Designing a nanobody against a DUF721 domain-containing protein

The surface that the binder covers on this target, a DUF721 domain-containing protein from Bacteroidales, is built mostly from helices, with a little loop alongside. Valine, isoleucine and leucine side chains give it a greasy character, broken up by serines and negatively charged glutamates. The binder is a nanobody of 112 residues, a single antibody domain whose framework carries the loops CDR1, CDR2 and CDR3.

Target sequence: MKRTDPEKIGDVLRQTLSNSGLTDRLYETRAINLWPSVVGDEIAALSSRPMIFKRIMTVYVRNAALRQELNMSRSSLVKIINETLGREVITDIRFR

Starting nanobody sequence: EVQLVESGGGLVQAGGSLRLSCVASGITFSNLNMAWYRQPPGNERDWVATIFGSYTREADSVKGRFTVSRDNAKNTLYLQMNSLEPEDTATYYCWDQLSRIWGQGTLVTVSS

Computed backbone of the complex, before any changes:
């Protein structure tokens, strides 16, 4: 490192944490925990806890009518979740 | 800013009907998650009904008597209340899940 101030060291640490995926796991957890506040407790109670894999959120919904409405709202839900977190955490949601 | 205004409350005799309205401003089509709550005199605020898109769910205590609906062109949430009972006497509130905003409420009084 050629820089003589702590900003260079801080940049290296920040870059290392991002490259290790720890930041990604933190934001994925935040996205999962947002689910009840986005859809409301009554609807969250009818769905599984979300899972995220390769930036795709999966939620199981047994009620077919609700699943259809959630599928119709996927792009809005992705946008709401990512904008609330200030970061593109997910690219899609799948309701199964 | 989000603002919710309820209307349509009033005095009605048991067995009667009322239709409550909640006009929302500052909310777009993303008003996917809206609800009605009620607060009986001297009691806590209770959930009445929820709408998500065209999916609706009503509390067991009002199922079959109350129907929640929405007119997206008018940005208005409705609660159709039929077969009203004195126990339905309460202030009724509109709720927007995303903004976490309450309306000011509209009083419904059901006399026997």
């Amino acid at each position: 490192m050629k820089r003589t101030d702590p900003e260079k060291i801080g940049d290296v640490l920040r870059q290392t944490l991002s490259n290790s995926g720890l930041t990604d796991r933190l934001y994925e957890t935040r996205a999962i925990n947002l689910w009840p506040s986005v859809v409301g407790d009554e609807i969250a109670a009818l769905s599984s806890r979300p899972m995220i894999f390769k930036r795709i959120m999966t939620v199981y919904v047994r009620n077919a009518a609700l699943r259809q409405e959630l599928n119709m709202s996927r792009s809005s839900l992705v946008k709401i979740i990512n904008e609330t977190l200030g970061r593109e955490v997910i690219t899609d949601i799948r309701f199964r | 800013e989000v603002q919710l205004v309820e209307s349509g409350g009033g005095l009605v005799q048991a067995g009667g009907s009322l239709r409550l309205s909640c006009v929302a401003s500052g909310i777009t089509f993303s008003n996917l998650n809206m609800a009605w709550y009620r607060q009986p005199p001297g009691n806590e605020r209770d959930w009445v009904a929820t709408i998500f898109g065209s999916y609706t769910r009503e509390a067991d205590s009002v199922k079959g008597r109350f129907t929640v609906s929405r007119d997206n062109a008018k940005n208005t949430l409705y609660l159709q209340m039929n077969s009203l009972e004195p126990e339905d006497t309460a202030t009724y509130y509109c709720w927007d899940q995303l903004s976490r905003i309450w309306g000011q409420g509209t009083l419904v009084t059901v006399s026997s």

Residues are numbered sequentially along each chain, not by an antibody scheme. All structures and binding changes here are computed predictions, not measurements.

In the starting design, framework Trp47 rests against the target's Glu42. In CDR2, Thr50 touches the target's Ile43, Phe52 lies across Ile43, Glu69, Leu70 and Ser73, Ser54 hydrogen-bonds to Glu69, and Tyr55 covers Ala65 and Leu66. In CDR3, Gln97 bonds to the backbone of the target's Ser37, and Leu98 meets Ile80. Each mutant is made from the current lead and compared with it, beginning with this design.

Take Q97S, in CDR3: it is predicted to bind the target worse. The binder's Gln97 reaches the backbone of the target's Ser37 while lying along Val39 and Gly40. Serine bonds to the backbone of Val38 instead and gives up that packing. A short polar side chain can evidently find a partner here, but probably covers too little surface.

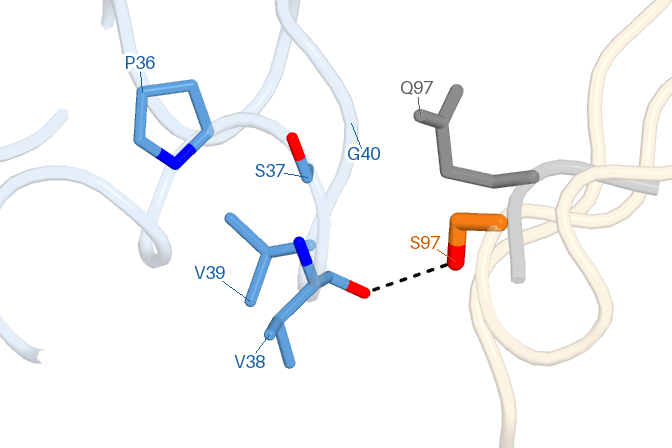
Q97S beside target residues Pro36 to Gly40, with the old side chain gray, the new one orange and the target's residues blue. These views use one predicted model apiece and draw its polar contacts as dashes; a bond that most other predictions lack is treated as absent in the text.

In the modelled complex, the CDR2 mutant T50Y with S54Y binds less favorably than the current lead. Tyr50 touches the target's Ile43, as threonine does, and gains no new partner. Tyr54 keeps the backbone hydrogen bond to the target's Glu69 but loses the one made by serine's side chain. That loss may matter, though the edits cannot be separated.

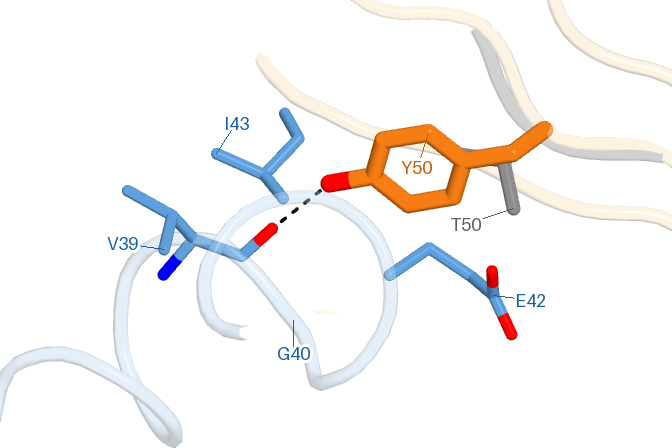
T50Y with the target's Val39, Gly40, Glu42 and Ile43.

Against the target, N33L with Y55P is expected to perform far worse than the current lead. Beforehand, Asn33 in CDR1 only grazes the target's Val38 to Gly40, while Tyr55 covers Ala65 and Leu66. The mutant cannot be placed reliably on the target, so there are no new contacts to read. Proline removes an aromatic ring and constrains the backbone, but either edit could contribute.

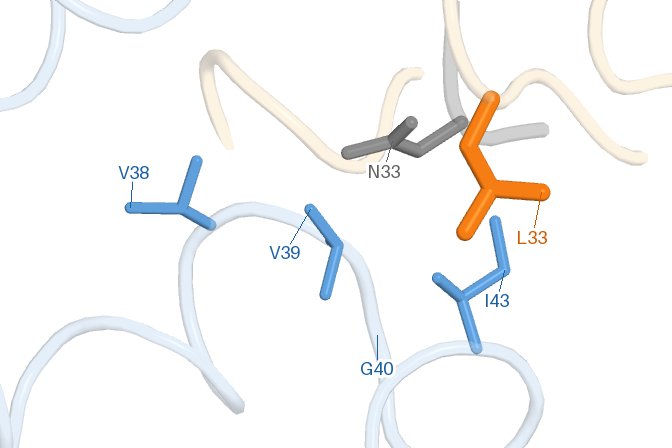
N33L with the target's Val38, Val39, Gly40 and Ile43.

The mutant G53F with L98I is weighed against the current lead, and its predicted binding is judged worse. Where glycine hardly reaches the target's Glu69, Phe53 leans on Glu69 and Ser73. Ile98 meets the target's Val38 in place of Ile80, and the binder's Ser54 loses a hydrogen bond to Glu69. Added bulk can bring new contacts while costing existing ones.

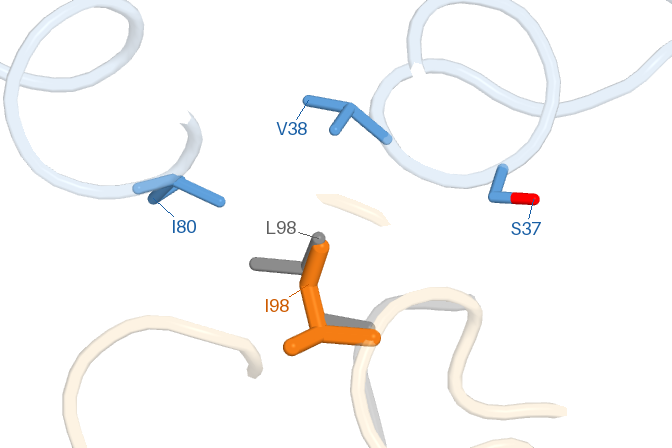
L98I with the target's Ser37, Val38 and Ile80.

After Y55T, the binder shows a large loss in predicted affinity. The ring that covers the target's Ala65 and Leu66 is gone, and no dependable arrangement of the complex emerges. Threonine keeps a hydroxyl but is short and branched, which suggests that a hydroxyl alone cannot do this position's job.

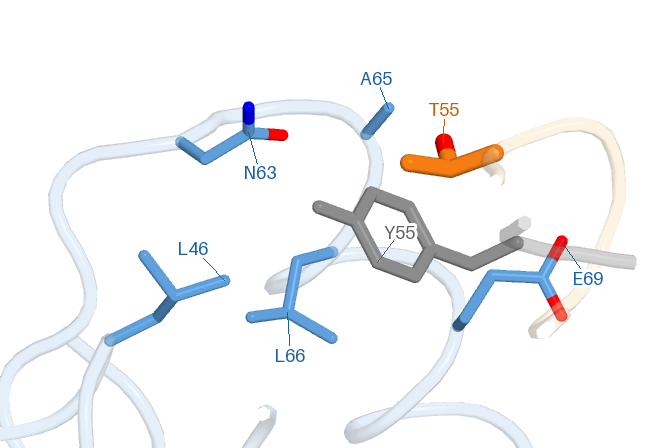
Y55T with the target's Leu46, Asn63, Ala65, Leu66 and Glu69.

As for T50I with G53K, this mutant is predicted to bind far worse. Ile50 keeps threonine's contact with the target's Ile43 and adds Glu42. Lys53 lies against the target's Ser73, with no salt bridge to Glu69, the residue that glycine grazes. The contacts do not explain so large a drop.

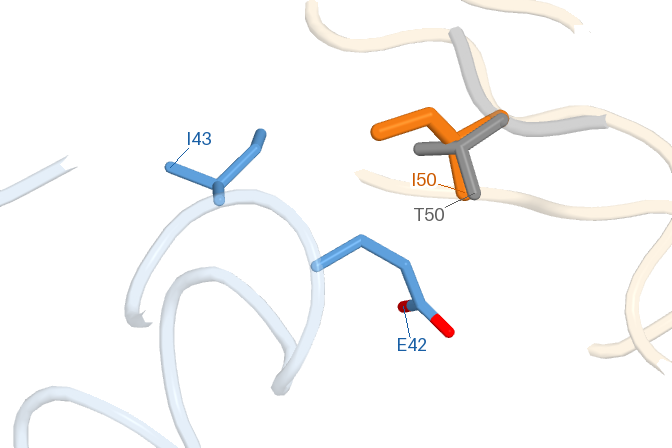
T50I with the target's Glu42 and Ile43.

In complex with the target, S54Y with Y55L is predicted to bind far less favorably than the current lead. The edits replace both the serine that bonds to the target's Glu69 and the ring over Ala65 and Leu66, and the binder's placement becomes uncertain. S54Y has already appeared in a mutant with a smaller loss, which casts suspicion on Leu55 without isolating it.

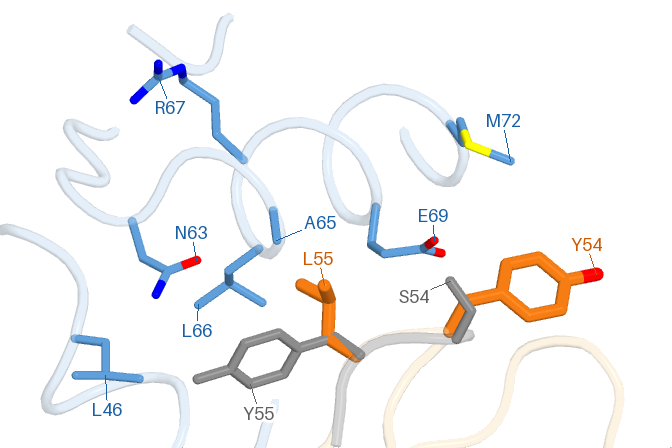
Y55L and S54Y, superimposed on the earlier design's position, with target residues including Leu46, Ala65, Leu66 and Glu69.

Y55I is predicted to perform far worse against the target than the current lead. Again the tyrosine over the target's Ala65 and Leu66 is removed, and again no trustworthy complex results. Isoleucine is thoroughly hydrophobic, so greasiness alone seems insufficient. The reach and flat face of a ring may be what counts.

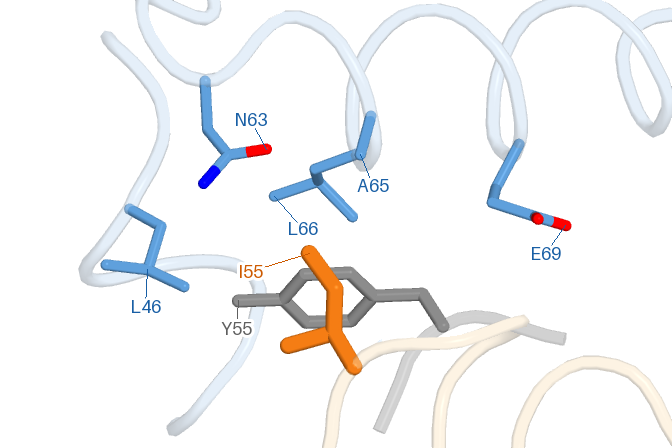
Y55I with the target's Leu46, Asn63, Ala65, Leu66 and Glu69.

Set beside the current lead, L32S with T50P is judged far worse in computed binding. In the lead, Leu32 of CDR1 only brushes the target's Ser73, and Thr50 touches Ile43. The mutant finds no convincing place on the target. Proline lacks a backbone NH and might disturb the strand leading into CDR2, though Ser32 could also be responsible.

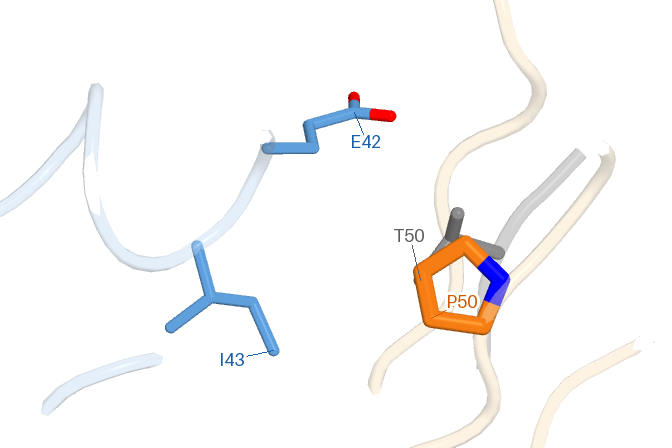
T50P with the target's Glu42 and Ile43.

With S54V and Q97Y, the binder loses predicted affinity relative to the current lead. It also sits differently on the target. Position 54 leaves the target's Glu69, and valine now rests on Val38 and bonds to it backbone to backbone. Position 97 leaves the target's Ser37, Val39 and Gly40, and tyrosine lies against Ala65 and Glu69, with hydrogen bonds to Asn63 and Glu69. The positions have roughly traded sides, so plausible new contacts need not mean a better interface.

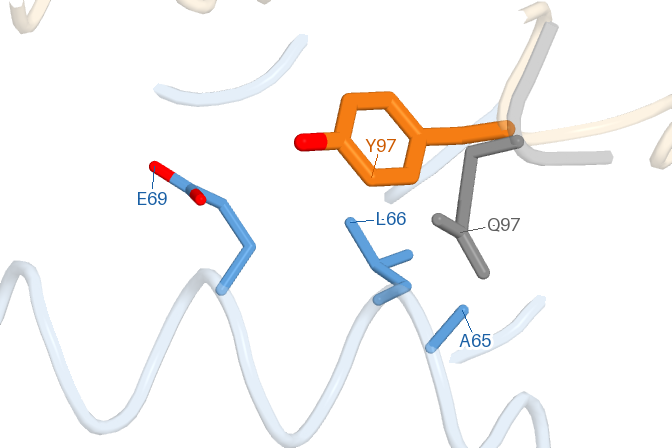
Q97Y, with the old binder superimposed on the new arrangement, beside the target's Ala65, Leu66 and Glu69.

Take Y55F: it is predicted to bind the target better. Phenylalanine keeps tyrosine's contacts with the target's Ala65 and Leu66 and adds Leu46. Only a hydroxyl has been removed, so the likely explanation is that a wholly nonpolar ring settles more comfortably among these hydrophobic side chains. This also fits the losses with threonine and isoleucine, which have no ring. The mutant becomes the current lead.

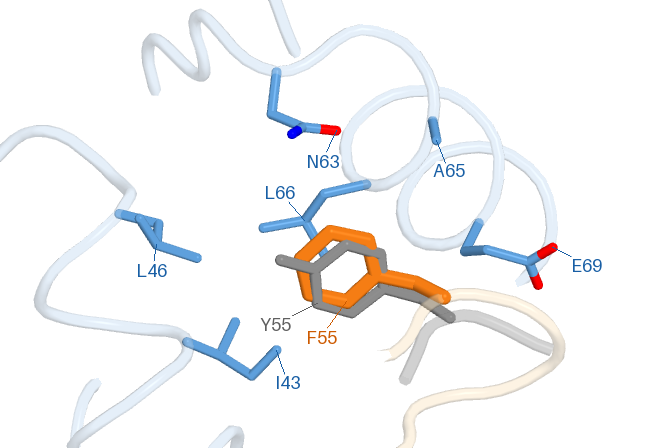
Y55F with the target's Ile43, Leu46, Asn63, Ala65, Leu66 and Glu69.

In the modelled complex, F52I with R100F binds far less favorably than the current lead. Ile52 keeps only the target's Ile43, letting go of Glu69, Leu70 and Ser73. In CDR3, Phe100 lies against the target's Ser37 and Ile80 but cannot make arginine's hydrogen bond to the Ser37 backbone. The binder's Gln97 also shifts its bond from Ser37 to Val38, Phe55 leaves Ala65, and Leu32 picks up Ser73. The cost may come from either edit or both.

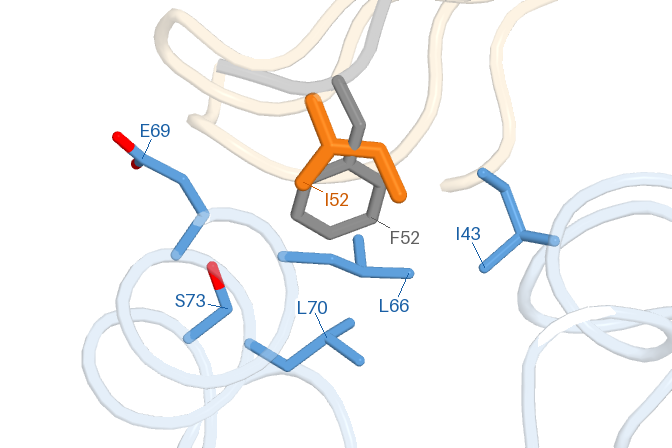
F52I with the target's Ile43, Leu66, Glu69, Leu70 and Ser73.

Against the target, R57H with R100E is expected to perform on par with the current lead. His57, in CDR2, rests on the target's Leu46 just as arginine does. Glu100 gives up the bond to the target's Ser37 and makes no lasting contact. That bond therefore looks dispensable, unless the histidine offsets its loss. The lead is unchanged.

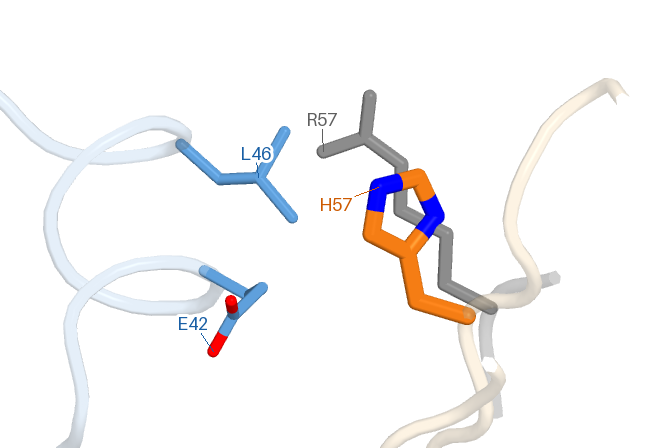
R57H with the target's Glu42 and Leu46.

When R57D is compared with the current lead, its predicted binding is judged far worse. Arginine's contact with the target's Leu46 gives way to a complex too uncertain to interpret. Since histidine appears tolerated, arginine itself is probably not required. Aspartate, however, is short and negative, offers little to a leucine, and may be repelled by the target's nearby Glu42.

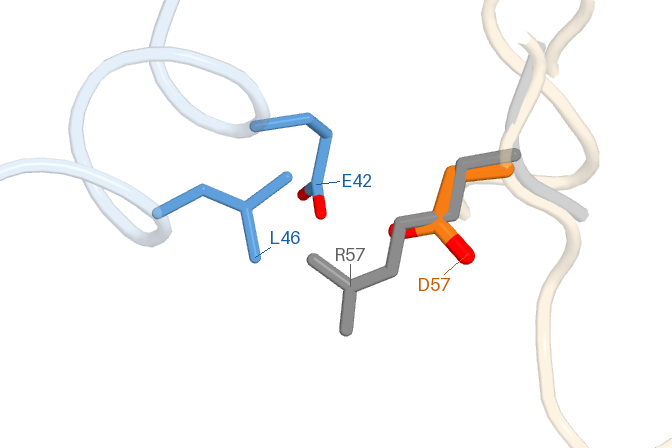
R57D, superimposed on the earlier design's position, with the target's Glu42 and Leu46.

After L32P and F52L, the binder shows a gain in predicted affinity. Position 32 has no persistent target contact before or after. Leu52 releases the target's Ser73 but holds Ile43, Glu69 and Leu70, keeping more than isoleucine does. The binder's Asn31 now hydrogen-bonds to both the backbone and side chain of Glu69, and Phe55 trades the target's Ala65 for Asn63. Proline may shape CDR1, or the smaller leucine may let it approach. Both edits pass into the current lead.

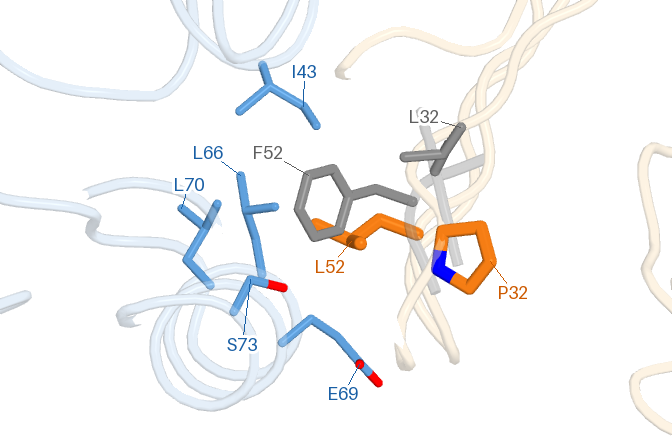
F52L and L32P with the target's Ile43, Leu66, Glu69, Leu70 and Ser73.

As for N33S, it is predicted to bind far worse. Ser33 keeps asparagine's hydrogen bond to the backbone of the target's Val39 and even nestles against that residue. Elsewhere, the binder's Asn31 loses its bonds to Glu69 and Leu98 leaves Val38, while Leu52 gains Leu66 and Phe55 gains Ile43 and Ala65. The shorter side chain may shift the binder, and the extra packing apparently does not compensate.

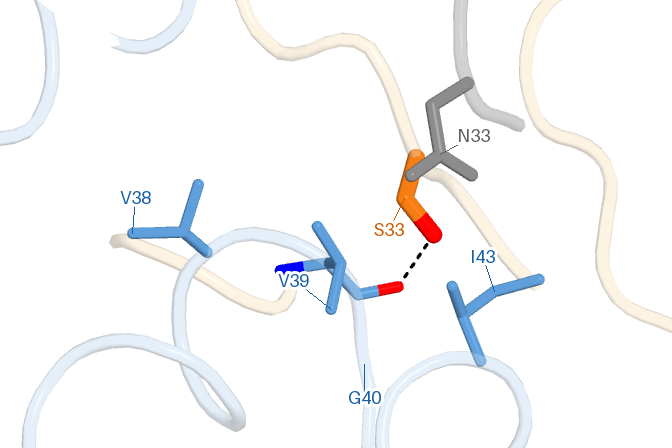
N33S with the target's Val38, Val39, Gly40 and Ile43.

In complex with the target, L52M with L98F is predicted to bind more favorably than the current lead. Flexible Met52 drops the target's Ile43 but stays on Glu69 and Leu70. At position 98, where leucine in this lead touches the target's Val38, phenylalanine reaches Leu77 and Ile80. A large ring plausibly suits that hydrophobic pair, although neither edit is tested alone. Both are carried into the current lead.

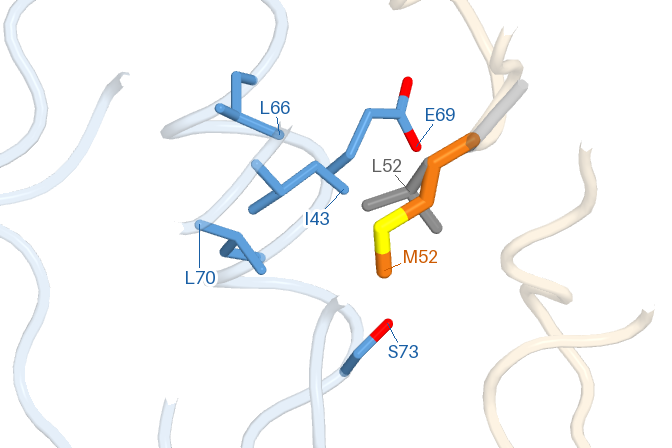
L52M with the target's Ile43, Leu66, Glu69, Leu70 and Ser73.

N33S, now made in this new background, is predicted to perform worse than the current lead. This time serine loses the bond to the backbone of the target's Val39 and only skims Val39 and Ile43. The contacts differ between the two backgrounds, but both results suggest that asparagine's greater length helps seat CDR1.

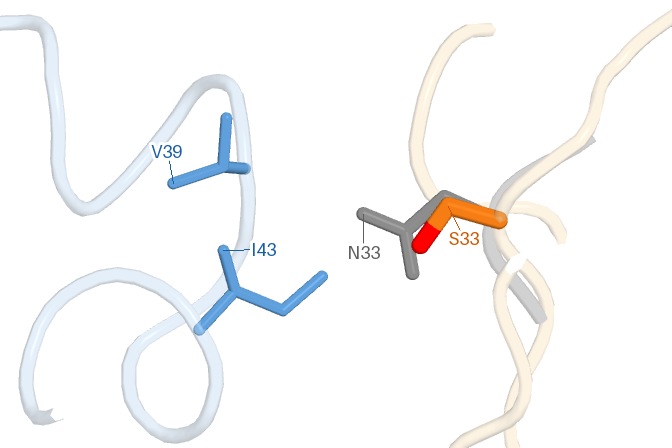
N33S with the target's Val39 and Ile43.

Weighed against the current lead, N31S with N33S is judged worse in computed binding. Ser31 keeps none of asparagine's bonds to the target's Glu69, and Ser33 again only skims Val39 and Ile43. The binder's Phe29 also comes away from the target's Ser76 and Ile80. CDR1 seems to loosen, but N33S alone already costs predicted binding, so the share due to N31S is unclear.

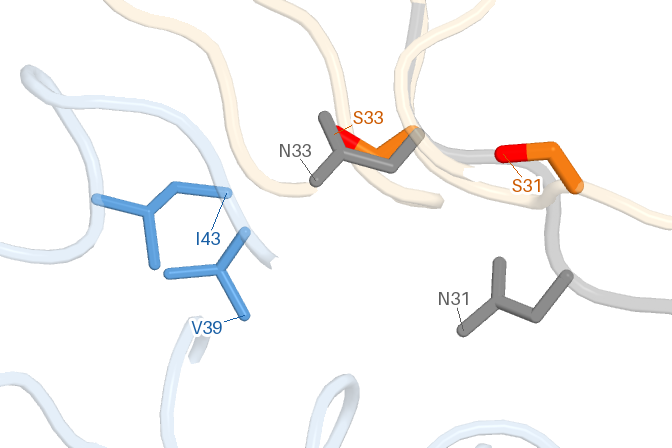
N31S and N33S, with the old binder superimposed on the new arrangement, beside the target's Val39 and Ile43.

The best design overall is the lead produced by L52M with L98F. Relative to the start it carries L32P, F52M, Y55F and L98F, its predicted binding is far better, and its interface is modelled with confidence.

Final nanobody sequence: EVQLVESGGGLVQAGGSLRLSCVASGITFSNPNMAWYRQPPGNERDWVATIMGSFTREADSVKGRFTVSRDNAKNTLYLQMNSLEPEDTATYYCWDQFSRIWGQGTLVTVSS

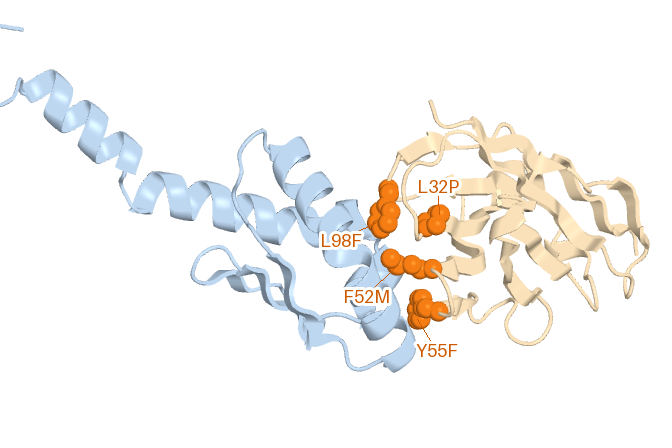
The whole final complex, with the target pale blue, the binder pale orange and the side chains that differ from the start as orange spheres.

The predictions favor a binder that lays nonpolar side chains on this target's hydrophobic patches. The clearest case is binder position 55, where phenylalanine covers the target's Leu46, Asn63, Ala65 and Leu66. Methionine or leucine at position 52 suits the target's Glu69 and Leu70, and phenylalanine at 98 suits Leu77 and Ile80, though these arrive in paired edits, as does Pro32. The binder's Phe29 on Ser76 and Ile80, and Trp47 on Glu42, complete the packing.

Around these, the predictions favor neutral hydrogen-bonding side chains of suitable length: Asn31 and Ser54 for the target's Glu69, Asn33 for the backbone of Val39, and Gln97 for the backbone of Ser37. The binder's Arg100 also bonds to Ser37 but seems less important.

They disfavor removing the ring at binder position 55, shortening 33 or 97 to serine, and placing aspartate at 57. Mutants that replace Thr50, Gly53 or Ser54, or put isoleucine at 52, also fare worse, but each carries a second edit, so those warnings are less certain.